# A helical minibinder against a Pseudonocardiaceae ester cyclase

The binder covers a largely hydrophobic surface of this ester cyclase, formed by a short helical stretch and the loops around it, with a few polar side chains at the margins.

Target sequence: MSEENIELVRFVTEEGLNKGNLGFINDVFADDYEVHTAGLQLPKGPTAFKMAVEFWKRAFPDFTCGIQEMFAAGDLVGLRFRTTGTHTGPLMWMPPTHGTFVVEGVDLHRVRDGKVTESWISDDFPRILFELGIVEEPKPPVGAGGPPQGVAIPEAKAS

Starting binder, 93 residues: SAKEERIENFEKLGKIFSKKKGNKPLSRDEAIEALNQLATIYMYVYFGDVDSEEISEKIKEILKERIGDKDSDEISFDTFLDILREVLEVLEN

The two are predicted to dock like this:
């Protein structure tokens, strides 16, 4: 059950996102599949996955979601990923920059009765725009009283 | 200022959009779609939160004030950028 759910999400990632194969979506996603992203509004159902893959592959034909770790807890599957791409196609109306990006994150998927029913996606679209140089990354706040909102606690960096 | 820098970044994106359209006037529907896309990305990039209904409502209000209630067939590039700036300023408050 948990192993089967992990393998389903792996299949979706490798065949759908990485290879662009979409022939399986009606067999794998629930009819009422719901995807949660921070910025995109997607329809319910398997079409949401198709639209997301087409969006990414249009701008980044070499788009690759590199699976780093997977785990299951009940009907939930977690996926830690490292996604890469080269901006050689149009991103919405923005022409190619030919830049590259690397984004890391975690997605969470609910699997029931052998189908993906719900997903929470860390798309980090802002990071992609910053790495491509399309949008300048905001500077940290300066001179604010108390700790600034949204300032990350620095981690020690390995060199 | 930080707000001015954010808005200037997105005015650059608006200019890129216009160049993609050949710097031709936009239909009302094209302008609404582009303004929604730019404002949505702006709120997501800088604030991590998107209220699609609020964005759409503000865009409709500003369009009504600047070019009337309906059926202007074309919006000049300069007018589009002025509207974009106003939309982003209003959304930030």

All structures and outcomes here come from computation, and none from experiment. Every mutation is in the binder, and each variant is built on and compared with the working design, the best one so far.

## The start of helix 1

Arginine in place of Glu5 is predicted to bind about as tightly as the starting design. Glu5 only grazes the target's Lys139, whereas arginine forms a salt bridge with the target's Glu136. Solvent-exposed charge pairs often add little, which may apply here. Glu5 stays.

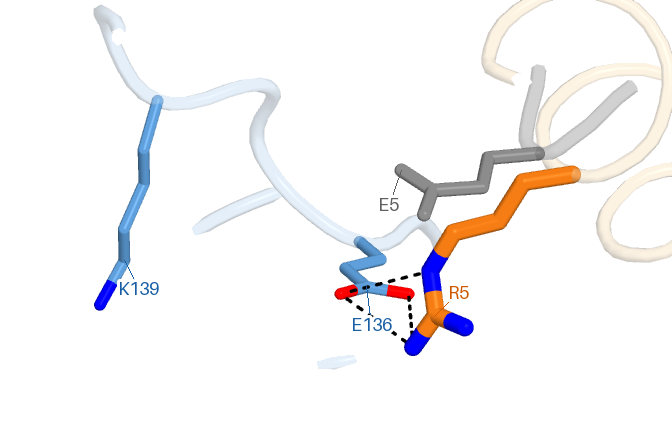
Arginine in place of Glu5 near the target's Glu136 and Lys139, with the old side chain gray, the new one orange and target residues blue. The close-ups each come from a single predicted structure, whose polar contacts are dashed; only those that persist from model to model count as bonds in the text.

Glutamine in place of Asn9 is classed as raising predicted affinity. Both hydrogen-bond to the backbone of the target's Glu136, but glutamine, one carbon longer, also rests against that residue. The added contact plausibly explains the gain, and Gln9 enters the working design.

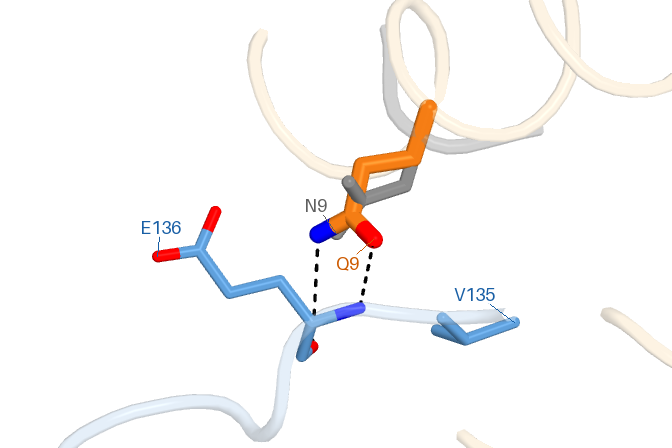
Glutamine in place of Asn9, beside the target's Val135 and Glu136.

## The hydrophobic face and its margins

Proline in place of Leu13, with methionine in place of Ile41, is likely a major setback, and no reliable complex is predicted. In the working design, Leu13 brushes the target's Trp93, Met94, Ile134 and Val135, while Ile41 lies against its Met92. Proline disrupts helices and is the natural suspect, though the two mutations are not separated. Neither is kept.

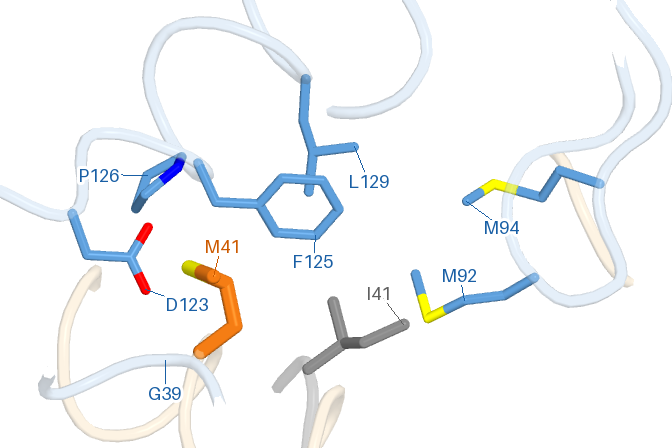
Methionine in place of Ile41, with target residues including Met92, Phe125 and Leu129.

With tyrosine in place of Phe10 and leucine in place of Phe47, predicted affinity comes out far behind, and the binder's placement becomes uncertain. Phe10 normally meets the target's Val135, while Phe47 has no lasting target contact. A hydroxyl may suit that nonpolar spot poorly, but the loss could involve either mutation. Both are dropped.

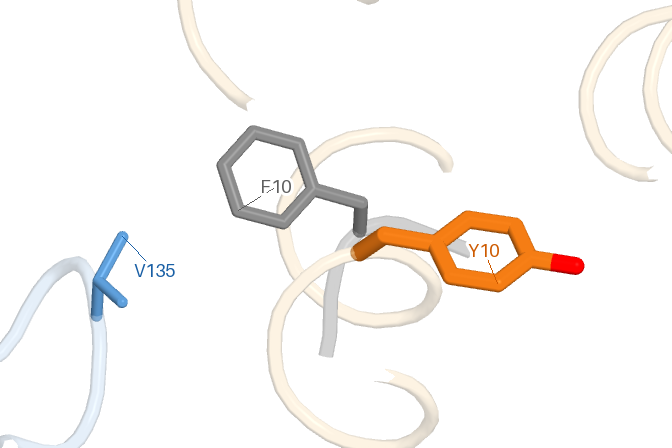
Tyrosine in place of Phe10 by the target's Val135, with the variant overlaid on the earlier design's pose.

For isoleucine in place of Lys20, again with leucine in place of Phe47, computed affinity declines. Lys20 only skims the target's Trp93. Isoleucine settles against Trp93 and Pro95, but the binder's Ile16 loses those same partners. The binder's Leu13 and Gln37 gain contacts, and Leu47 makes no steady ones. Ile20 may simply displace its neighbour, although Leu47 could also be responsible. The pair is discarded.

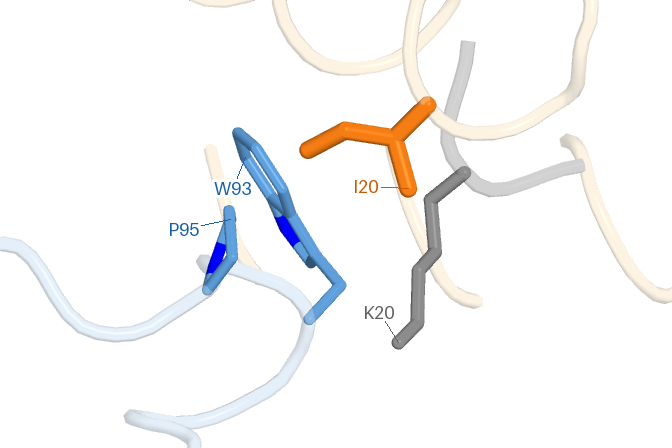
Isoleucine in place of Lys20, next to the target's Trp93 and Pro95.

With asparagine in place of both Gln9 and Ser27, the binder is expected to bind less tightly. Asn9 keeps the backbone hydrogen bond to the target's Glu136 but loses the additional packing, and loop position 27 stays clear of the target. New contacts from the binder's Lys12 and Leu13 do not make up the difference. This fits the earlier preference for Gln9, and the working design stands.

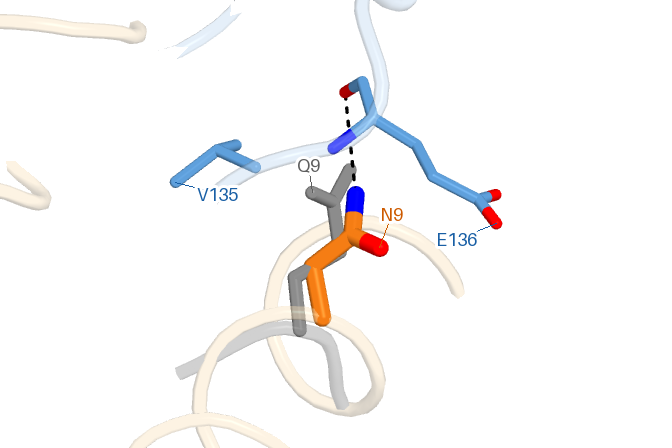
Asparagine in place of Gln9, beside the target's Val135 and Glu136.

Glutamate in place of Gln9, with tryptophan in place of Phe17, is rated as sharply lowering predicted affinity, leaving no dependable pose. Glutamate cannot donate Gln9's hydrogen bond and would bring negative charge near the target's Glu136. Tryptophan may be too bulky where Phe17 meets the target's Trp93. Either could be the cause, and neither is retained.

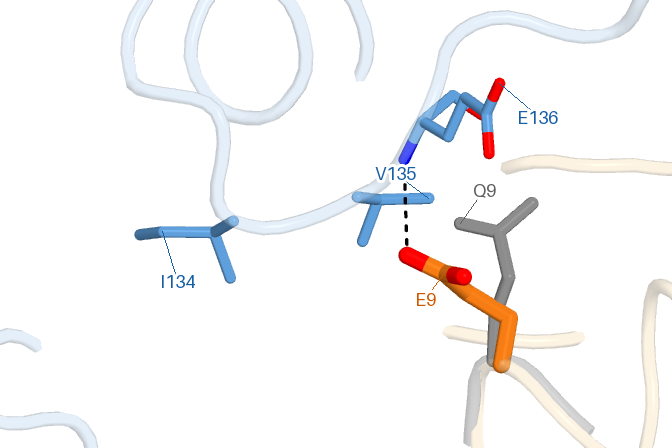
Glutamate in place of Gln9, near the target's Ile134, Val135 and Glu136.

## Helix 2 and its neighbours

Leucine in place of Ile41 is likely a wash for binding. The side chain trades the target's Met92 for Phe125 and Leu129. Around the target's Trp93, the binder's Leu13 gains a backbone hydrogen bond, while Ile16 loses its contact and Gln37 its hydrogen bond. These changes appear to cancel, so Ile41 remains.

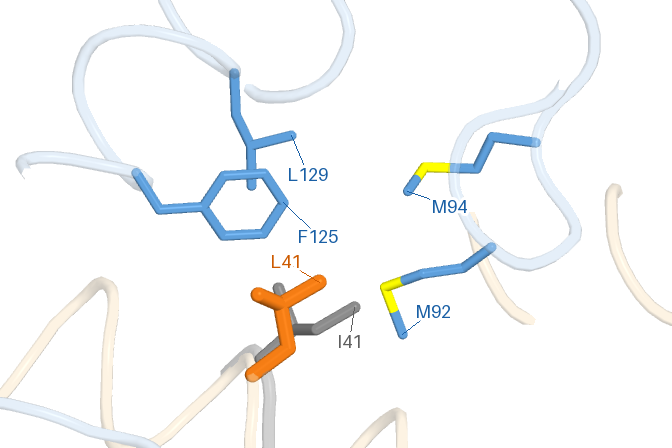
Leucine in place of Ile41, among the target's Met92, Met94, Phe125 and Leu129.

With leucine in place of Ile16 and lysine in place of Tyr46, modelled affinity falls far short of the working design's, and the complex cannot be placed with confidence. Ile16 ordinarily touches the target's Trp93 and Pro95, and Tyr46 its Pro138. Exchanging a ring for a flexible, charged chain is the more drastic change, but its share is not isolated. Both are set aside.

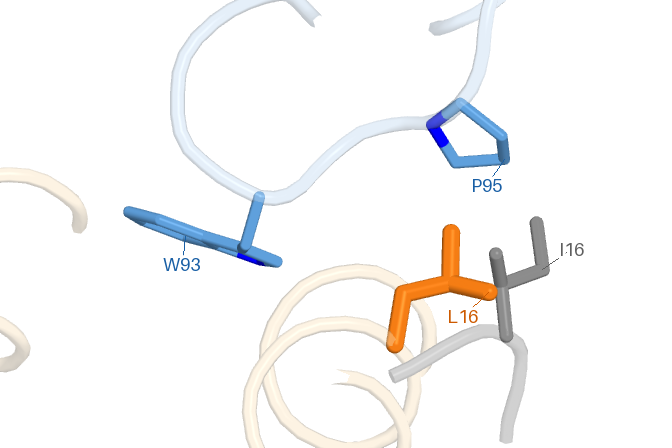
Leucine in place of Ile16, by the target's Trp93 and Pro95.

For phenylalanine in place of Tyr44 and isoleucine in place of Phe47, predicted affinity drops. The ring at 44 still contacts the target's Ala38, Gly39, Phe125 and Pro126, but without a hydroxyl it loses the hydrogen bond to the target's Asp123. That may matter, as may Ile47, although neither residue at 47 holds a target contact. The pair is not kept.

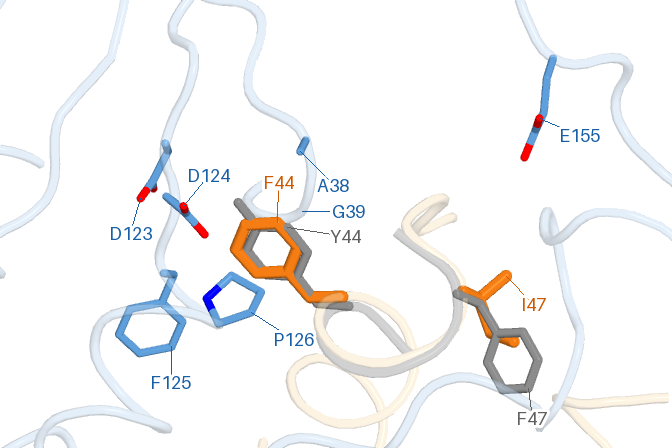
Phenylalanine in place of Tyr44 and isoleucine in place of Phe47, with target residues including Ala38, Asp123, Phe125 and Pro126.

With asparagine in place of Tyr46, the binder is predicted to bind far more weakly and has no trustworthy pose. Tyr46 lies against the target's Pro138, and aromatic rings pair well with proline. This lone mutation suggests that a small polar group cannot replace the ring, which also fits the variant carrying lysine there. Tyr46 stays.

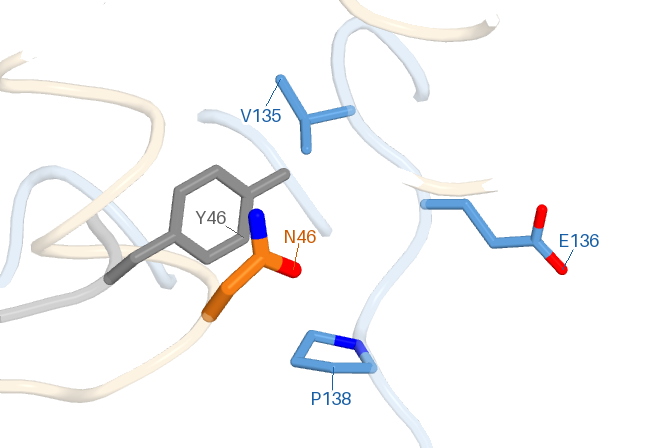
Asparagine in place of Tyr46, near the target's Val135, Glu136 and Pro138.

## Helix 1 and the aromatic contacts

Serine in place of Lys20 counts as enhancing computed affinity. Both residues make only glancing contact with the target's Trp93, while the binder's Ile41 newly reaches the target's Phe125. A smaller side chain may let the helices settle closer, but the local contacts do not explain the gain. Ser20 is carried forward.

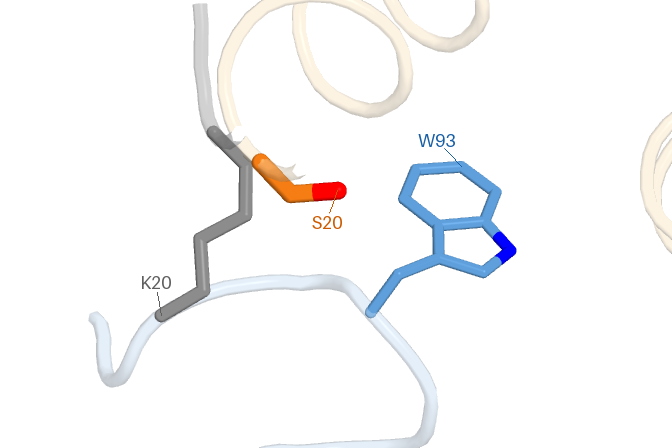
Serine in place of Lys20, beside the target's Trp93.

Glutamate in place of Phe10 is likely a severe setback, with no convincing complex predicted. It replaces the ring touching the target's Val135 with a charge that is costly to bury. Together with the tyrosine variant, this suggests that the position needs a fully nonpolar side chain. Phe10 is retained.

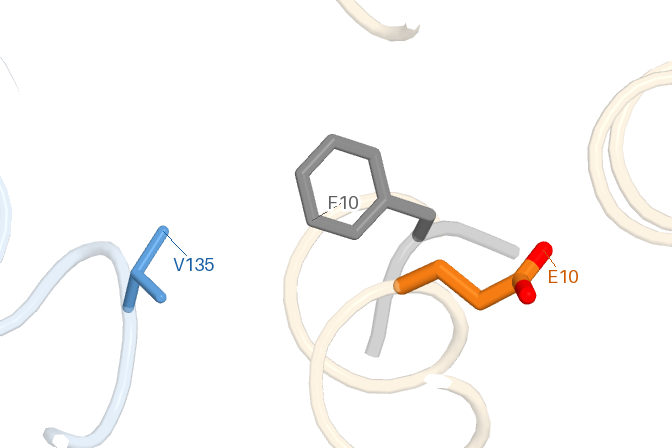
Glutamate in place of Phe10, facing the target's Val135.

With methionine in place of Gln9 and tryptophan in place of Tyr44, predicted affinity comes out even. Met9 exchanges the hydrogen bond and packing at the target's Glu136 for contact with Val135. Trp44 loses the hydrogen bonds to the target's Asp123 but lies against it, as well as Ala38, Gly39, Phe125 and Pro126. The binder's Thr40 gains a contact and Ile16 loses one. Nonpolar contact may offset the missing bonds, or the mutations may offset each other. The working design is unchanged.

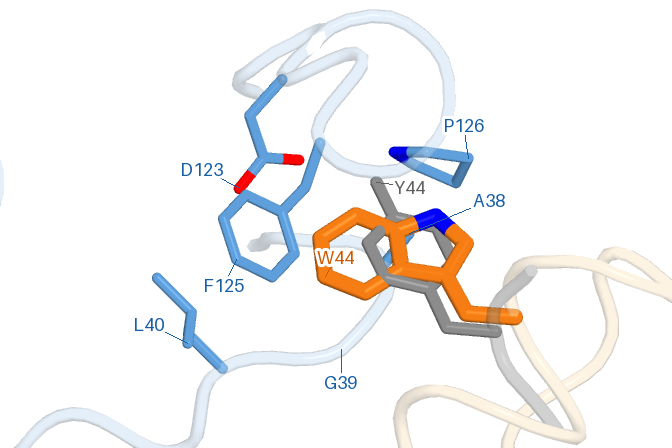
Tryptophan in place of Tyr44, with target residues including Ala38, Gly39, Asp123, Phe125 and Pro126.

For glutamate in place of Phe10, with phenylalanine in place of Tyr44, modelled affinity declines steeply and the pose is unreliable. The variant removes both the ring at the target's Val135 and the hydroxyl bonded to its Asp123. Glu10 alone has a similar effect, so little can be learned about Phe44. Neither is adopted.

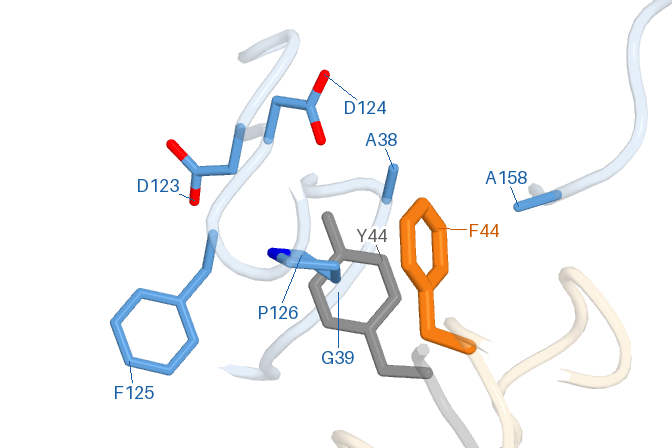
Phenylalanine in place of Tyr44, with target residues including Asp123, Phe125 and Pro126.

## Around the target's Trp93 and Gln41

With glutamate in place of Gln37 and histidine in place of Ser52, the binder is expected to bind more tightly. Glu37 preserves the hydrogen bond to the target's Trp93, whose ring NH suits a carboxylate, and adds contact with its Met92. In helix 3, Ser52 hardly reaches the target's Gln41, whereas histidine lies against it and forms a hydrogen bond. The binder's Ile16 and Val50 each lose a contact. Either mutation may supply the gain, and both join the working design.

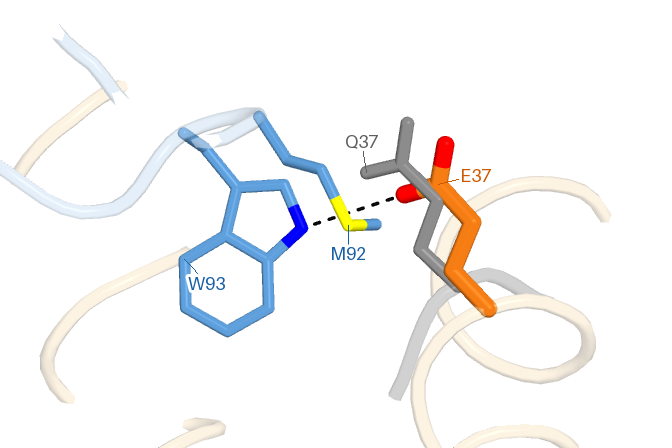
Glutamate in place of Gln37, beside the target's Met92 and Trp93.

Isoleucine in place of Leu38, with aspartate in place of Glu92, is classed as improving predicted affinity. Position 38 contacts the target's Trp93 before and after, and the binder's loop position 92 has no steady contact in either form. The contacts leave this improvement unexplained. Both mutations are kept.

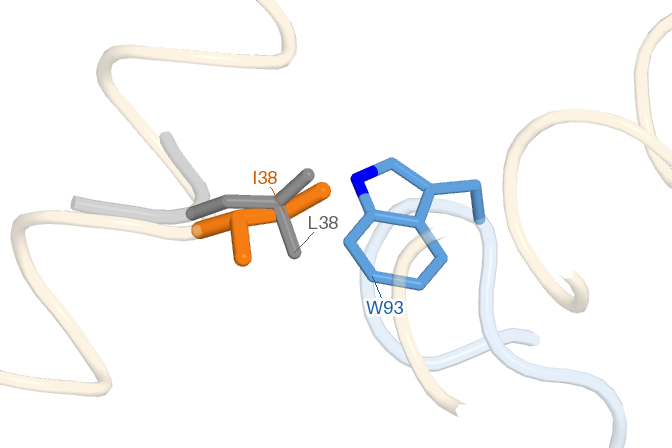
Isoleucine in place of Leu38, against the target's Trp93.

## What the target wants from a binder

The best design overall carries Gln9, Ser20, Glu37, Ile38, His52 and Asp92. It is predicted to bind far better than the starting design, with a confidently modelled interface.

Final binder: SAKEERIEQFEKLGKIFSKSKGNKPLSRDEAIEALNEIATIYMYVYFGDVDHEEISEKIKEILKERIGDKDSDEISFDTFLDILREVLEVLDN

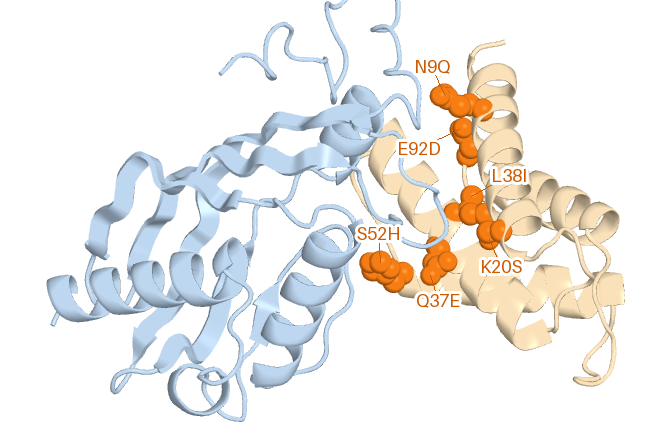
The final complex, with the target pale blue, the binder pale orange and side chains that differ from the start shown as orange spheres.

The predictions favor a hydrophobic face with polar partners at its edges. The binder's Leu13, Ile16, Phe17 and Ile38 surround the target's Trp93, while Glu37 accepts a hydrogen bond from it. The binder's Ile41 and Val45 cover the target's Met92, Phe125, Pro126 and Phe130, and leucine serves about equally at 41.

The clearest preferences are for the binder's Phe10 against the target's Val135 and Tyr46 against its Pro138. Position 44 appears to suit a large aromatic residue, with tyrosine also bonding to the target's Asp123. At the edges, the predictions favor glutamine over asparagine at 9 and serine over lysine at 20. His52, facing the target's Gln41, is supported only in combination with Glu37.

The predictions argue against a charge at 10 or a small polar residue at 46. Proline at 13, glutamate at 9, tryptophan at 17 and replacements of Phe47 also merit caution, though each appears only alongside another mutation. An added contact does not guarantee a predicted gain, as the salt bridge from the binder's position 5 shows.